Nanobody substitutions against a Saprospiraceae acyl carrier protein

The target is an acyl carrier protein from a Saprospiraceae bacterium. The site is a mostly helical surface that mixes aromatic, aliphatic and charged side chains, and the binder is a 122-residue nanobody.

Target sequence: MKTHILQYLSYILGRPAQQIYSSDSLENDLQLDSIDRMDLIFKLENMFGVELSADEIEKVNTVDDLCFAFEHSHSLLTH

Starting nanobody sequence: QVQLVESGGGVVQAGGSLRLSCAASGSISSNNVFAWYRQAPGNVRRLVAAINSASGRTNYEDSVRGRFTISRDNAENTVSLQMNSLKPEDTAIYYCNVFYFDPSSGLPFESWGQGTQVTVSS

Residues are numbered sequentially along each chain, not by an antibody scheme. All structures and binding effects here are inferred by computation, and none is measured.

At the start, the nanobody's CDR1 and CDR2 loops gather around target Phe42 and Asn46, while CDR3 covers target Tyr8, Tyr11 and Lys43. The framework meets target Asp33, Ile35, Asp36 and Asp39. Each step alters the parent, meaning the best nanobody so far, and is compared with it.

Step 1. With lysine in place of Phe99 in CDR3, the modelled interaction gets much weaker. The phenyl ring lies against target Tyr8 and Lys43, whereas the variant has no reliable predicted pose. Exchanging a nonpolar surface for a positive charge beside the target's own lysine is a plausible cause. The parent stays.

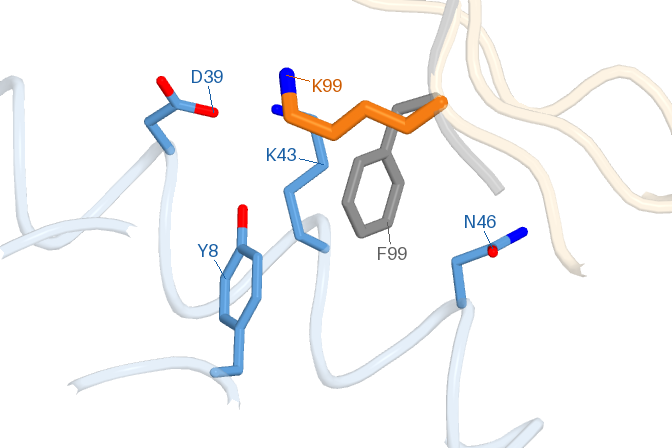
Lysine in place of Phe99, laid onto the parent's pose near target Tyr8, Asp39, Lys43 and Asn46, with the old side chain gray, the new one orange and target residues blue. In every panel, a dashed line is a polar contact in that particular model; some don't hold up in repeat predictions, and the text doesn't count them.

Step 2. Tyrosine in place of Arg57 and lysine in place of Thr58, both in CDR2, weaken the modelled interaction. Tyrosine keeps the arginine's contacts with target Phe42 and Glu51 but cannot form its salt bridge to target Glu45. Position 58 only grazes target Phe42 with either residue. The lost charge pair is the likelier cause, though the substitutions are not tested separately. Neither is kept.

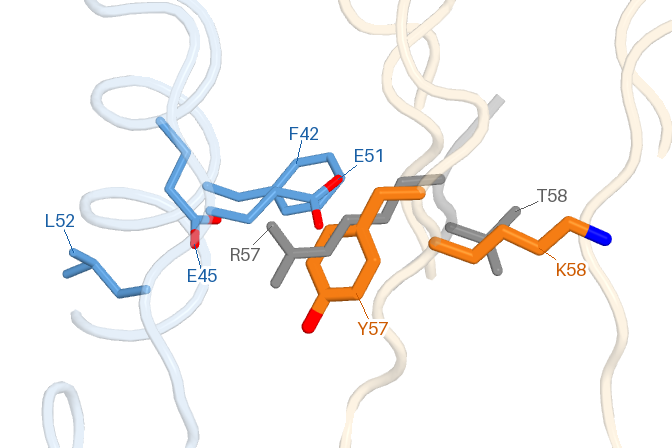
Tyrosine in place of Arg57 and lysine in place of Thr58, with target Phe42, Glu45, Glu51 and Leu52.

Step 3. Glutamine in place of Asn59 in CDR2, together with arginine in place of Phe99, makes the modelled interaction far weaker. In the parent, Asn59 rests against target Met38 and Phe42, and Phe99 against target Tyr8 and Lys43. The variant cannot be placed with confidence. The result echoes step 1 and again suggests that positive charge suits position 99 poorly, but the glutamine's share is unknown. Both are dropped.

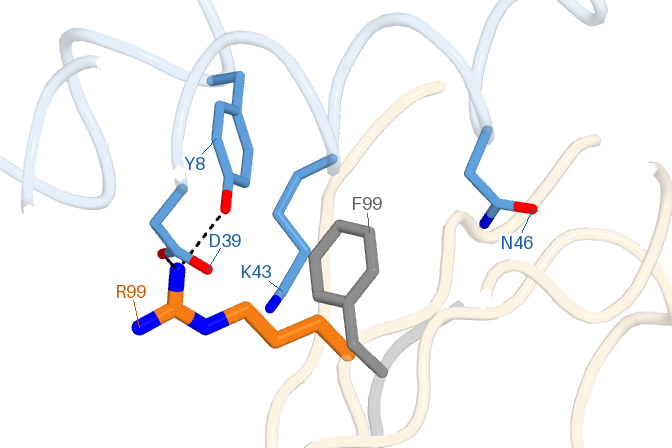
Arginine in place of Phe99, with target Tyr8, Asp39, Lys43 and Asn46.

Step 4. Threonine in place of Asn32 in CDR1 and methionine in place of Thr58 leave the modelled interaction about the same. Position 32 loses a marginal contact with target Asn46, which gains a hydrogen bond from the backbone of binder Asn31. Position 58 still only brushes target Phe42. Both positions appear peripheral, and the parent is retained.

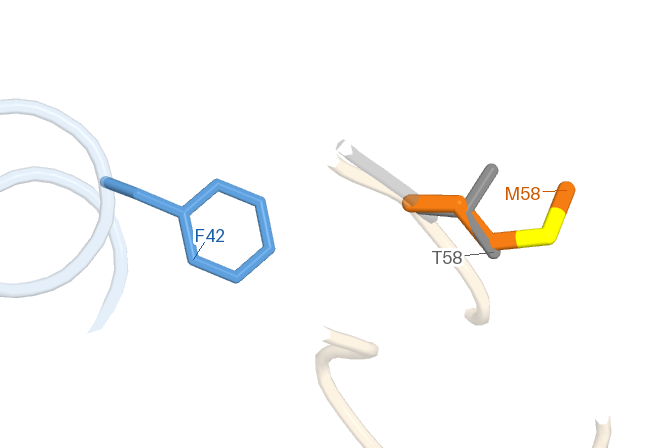
Methionine in place of Thr58, with target Phe42.

Step 5. With isoleucine in place of Val33 in CDR1 and tryptophan in place of Phe99, the modelled interaction gets stronger. Isoleucine meets the same target residues as valine, Phe42, Lys43 and Asn46, with one more carbon. Tryptophan keeps target Tyr8 and Lys43, reaches Asn46 and Met47, and adds a hydrogen bond to Tyr8. Binder Arg57 also gains a hydrogen bond to the backbone of target Leu52. Fuller packing may explain the gain, but neither substitution can be credited alone. Both enter the new parent.

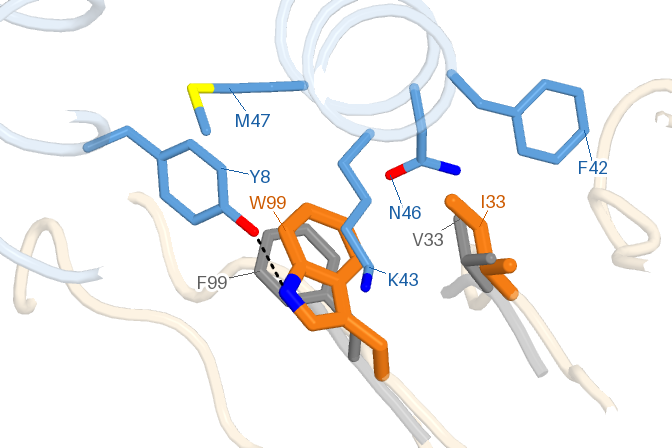
Tryptophan in place of Phe99 and isoleucine in place of Val33, with target Tyr8, Phe42, Lys43, Asn46 and Met47.

Step 6. The substitution of tyrosine in place of Ile33 greatly weakens the modelled interaction. The ring still touches target Phe42 and Lys43 but loses Asn46. The framework suffers too: binder Tyr37 loses its packing against target Asp39 and its hydrogen bond to target Lys43, and binder Leu47 parts from target Met38. Tyrosine is probably too bulky here for the neighbouring surfaces to close. Ile33 stays.

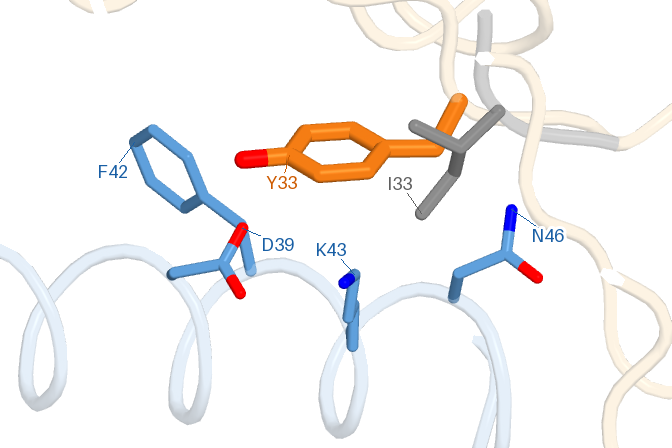
Tyrosine in place of Ile33, with target Asp39, Phe42, Lys43 and Asn46.

Step 7. Methionine in place of Asn52 in CDR2 strengthens the modelled interaction. Asparagine lies against target Phe42 alone, while the longer, flexible methionine also reaches target Glu45 and Asn46. This broader nonpolar cover seems to outweigh the loss of the hydrogen bond from binder Arg57 to the target's Leu52 backbone. Met52 is carried forward.

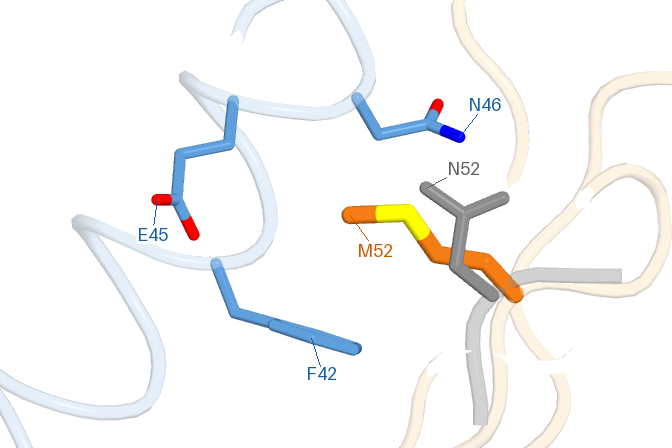
Methionine in place of Asn52, with target Phe42, Glu45 and Asn46.

Step 8. Given leucine in place of Trp99, the modelled interaction gets stronger. Leucine holds target Tyr8 and Lys43 but gives up the hydrogen bond to Tyr8 and the reach to Asn46 and Met47. Binder Leu47 also loses target Met38. In return, binder Phe101 gains packing against target Tyr8 and Lys43, and the backbone of binder Ser105 forms a hydrogen bond with target Gln7. The smaller side chain may let the rest of CDR3 settle closer. This variant becomes the parent.

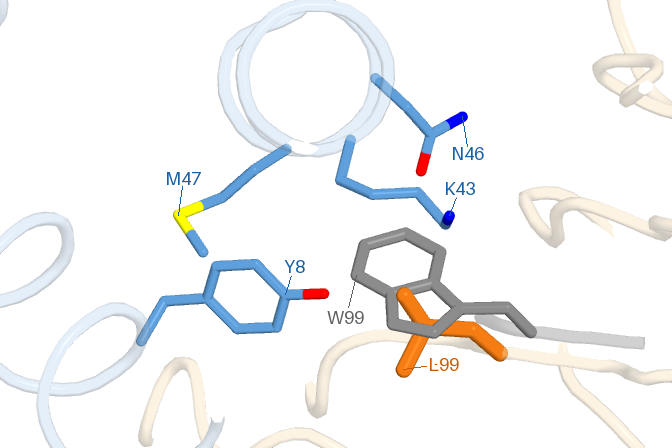
Leucine in place of Trp99, with target Tyr8, Lys43, Asn46 and Met47.

Step 9. Glutamate in place of Asn59 makes little difference to the modelled interaction. Both side chains lie against target Met38 and Phe42, and binder Leu47 regains target Met38. The added charge forms no salt bridge, which may be why it brings no benefit. The parent keeps Asn59.

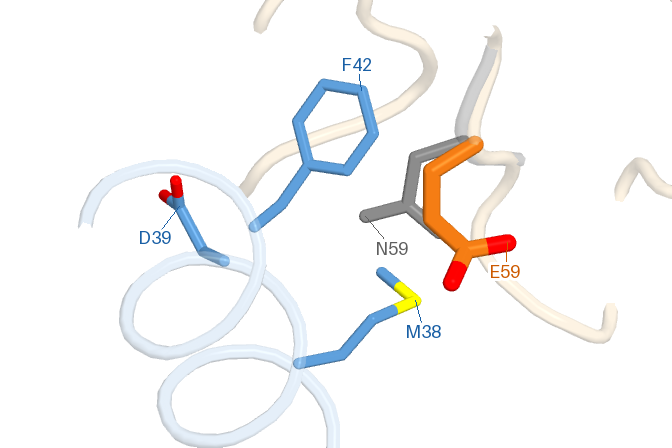
Glutamate in place of Asn59, with target Met38, Asp39 and Phe42.

Step 10. With serine in place of Met52, the modelled interaction gets weaker. Serine makes a hydrogen bond to target Asn46 but loses the methionine's packing across target Phe42, Glu45 and Asn46. Binder Phe101 also loses target Lys43. As in step 7, length and nonpolar surface appear to serve this position better than a short polar group. Met52 remains.

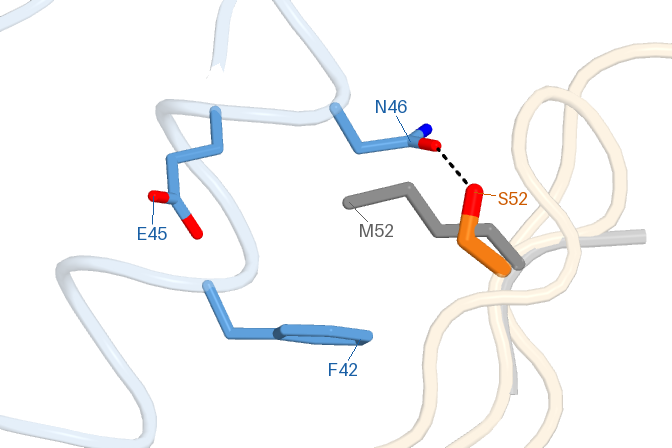
Serine in place of Met52, with target Phe42, Glu45 and Asn46.

Step 11. Tyrosine in place of Leu107 in CDR3 leaves the modelled interaction essentially unchanged. Leucine rests against target Gln7, which the aromatic ring only skims, so this side-chain contact probably contributes little. The substitution is not adopted.

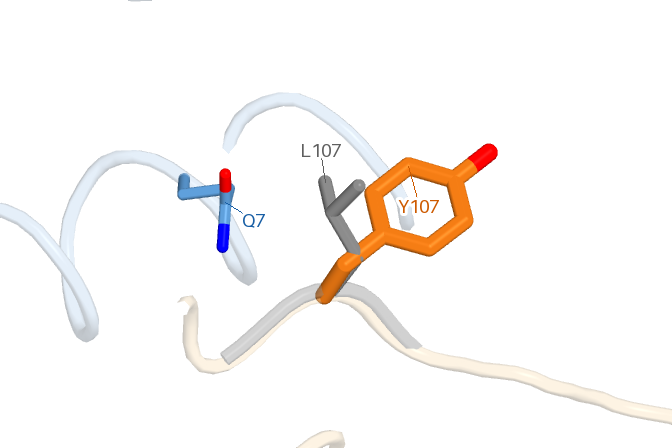
Tyrosine in place of Leu107, with target Gln7.

Step 12. With histidine in place of Leu107, the modelled interaction holds steady. This smaller, more polar ring also makes only a faint contact with target Gln7, supporting the view that position 107 is tolerant. Leu107 stays.

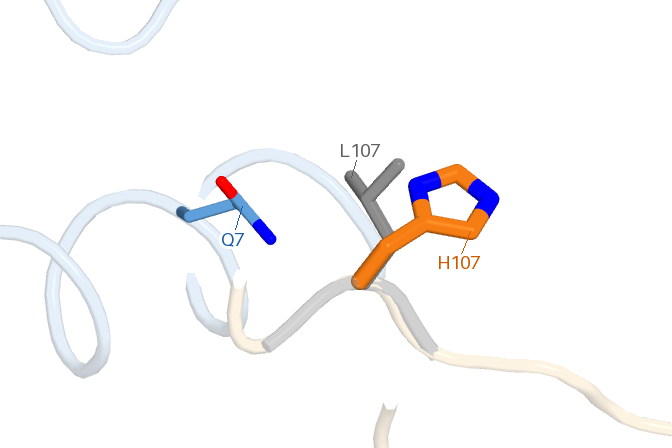
Histidine in place of Leu107, with target Gln7.

Step 13. Threonine in place of Asn32, now on its own, has no clear effect on the modelled interaction. The light contact with target Asn46 disappears, and binder Asn31 exchanges its hydrogen bond to that residue for one made through its backbone. Binder Ile33 loses target Phe42, and the contacts do not explain why this carries no apparent cost. The parent is unchanged.

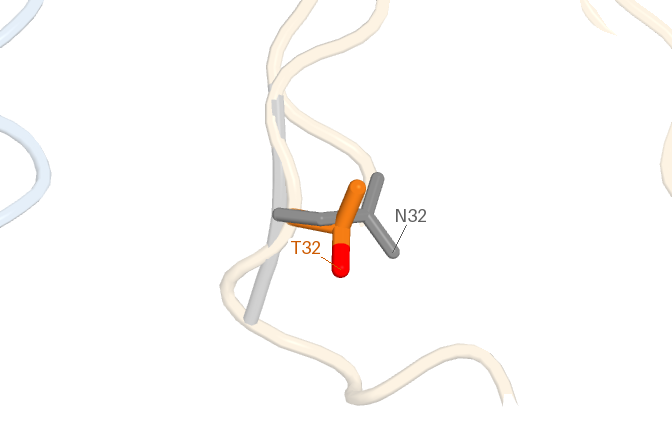
Threonine in place of Asn32, with no target residue near enough to be drawn.

Step 14. For valine in place of Ile51 in CDR2, the modelled interaction stays level. Either residue has only a glancing contact with target Phe42, so trimming a carbon presumably removes little from the interface. Ile51 is retained.

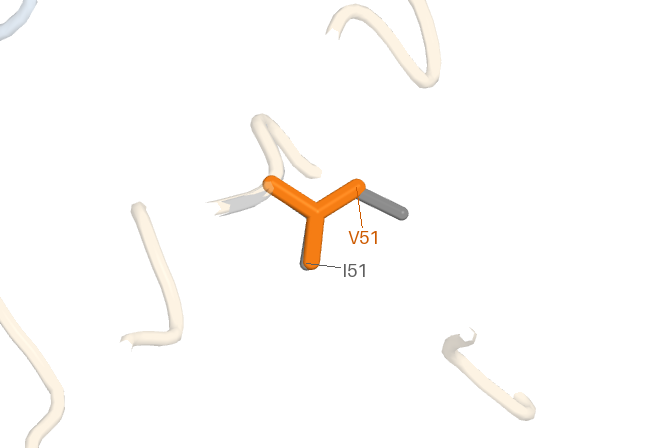
Valine in place of Ile51, with no target residue near enough to be drawn.

Step 15. Arginine in place of Ser105 in CDR3 yields a modelled interaction much like the parent's. The backbone hydrogen bond to target Gln7 gives way to a slight touch on target His4, and binder Leu99 loses target Tyr8. These changes would suggest a penalty, so the contacts do not account for the result. Ser105 stays.

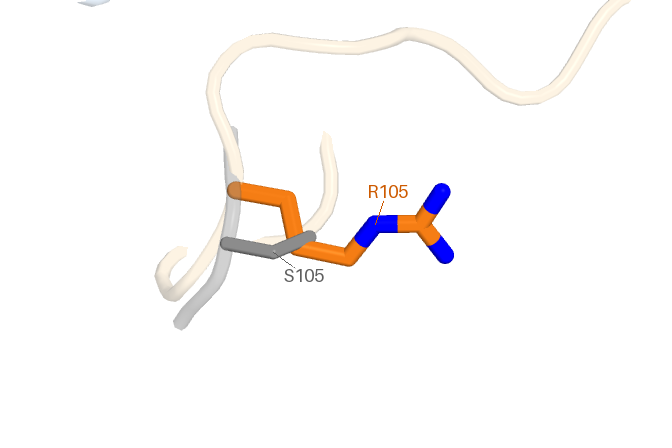
Arginine in place of Ser105, with no target residue near enough to be drawn.

Step 16. With isoleucine in place of Leu99, the modelled interaction is neither stronger nor weaker. Both isomers sit against target Tyr8 and Lys43, suggesting that size and nonpolar character matter more here than the position of the branch. The parent keeps Leu99.

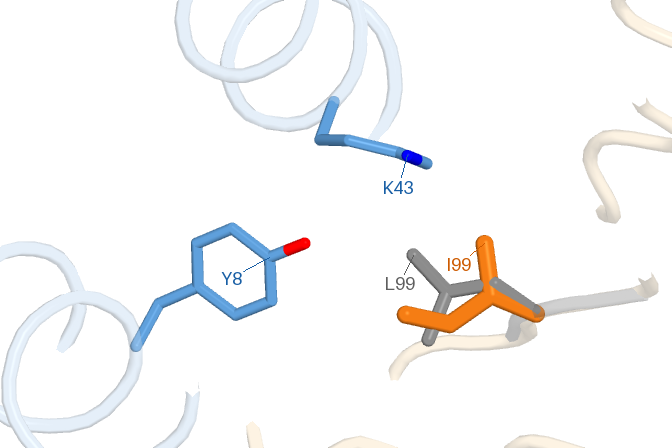
Isoleucine in place of Leu99, with target Tyr8 and Lys43.

The best design overall comes from step 8, with isoleucine in place of Val33, methionine in place of Asn52 and leucine in place of Phe99. Its modelled interaction is much stronger than the starting nanobody's, and its interface is predicted with confidence.

Final nanobody sequence: QVQLVESGGGVVQAGGSLRLSCAASGSISSNNIFAWYRQAPGNVRRLVAAIMSASGRTNYEDSVRGRFTISRDNAENTVSLQMNSLKPEDTAIYYCNVLYFDPSSGLPFESWGQGTQVTVSS

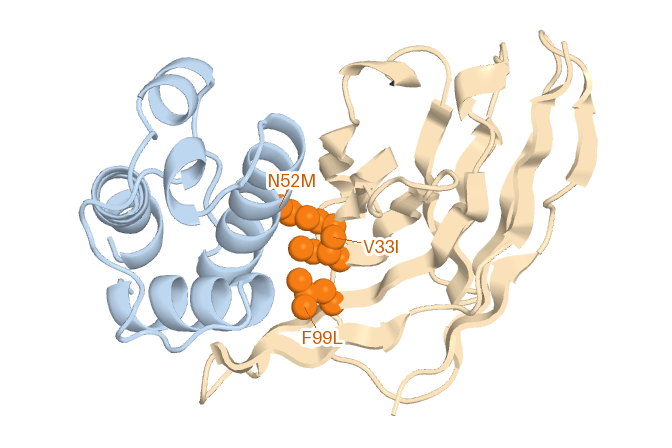
The whole final complex, with the target pale blue, the binder pale orange and the side chains that differ from the start as orange spheres.

Against this target, the predictions favor well-fitted nonpolar side chains over its Phe42, Lys43, Asn46 and Tyr8. On the binder, that means a compact aliphatic residue such as isoleucine at 33, a long flexible one such as methionine at 52, and leucine or isoleucine at 99, with Phe101 and Pro108 extending the cover.

Polar contacts surround this core in the model. Binder Arg57 pairs with target Glu45 and Glu51, and binder Arg46 with target Asp33 and Asp36. Hydrogen bonds link binder Tyr37 to target Asp39 and Lys43, binder Asn31 to target Asn46, binder Glu110 to target Tyr11, and the CDR3 backbone to target Gln7. Of these side chains only Arg57 is varied, and keeping it is tentatively favored.

The substitutions tried at binder positions 32, 51, 59, 105 and 107 offer no predicted gain, nor do those at 58. The predictions argue against positive charge at 99, a bulky ring at 33 and a short polar side chain at 52.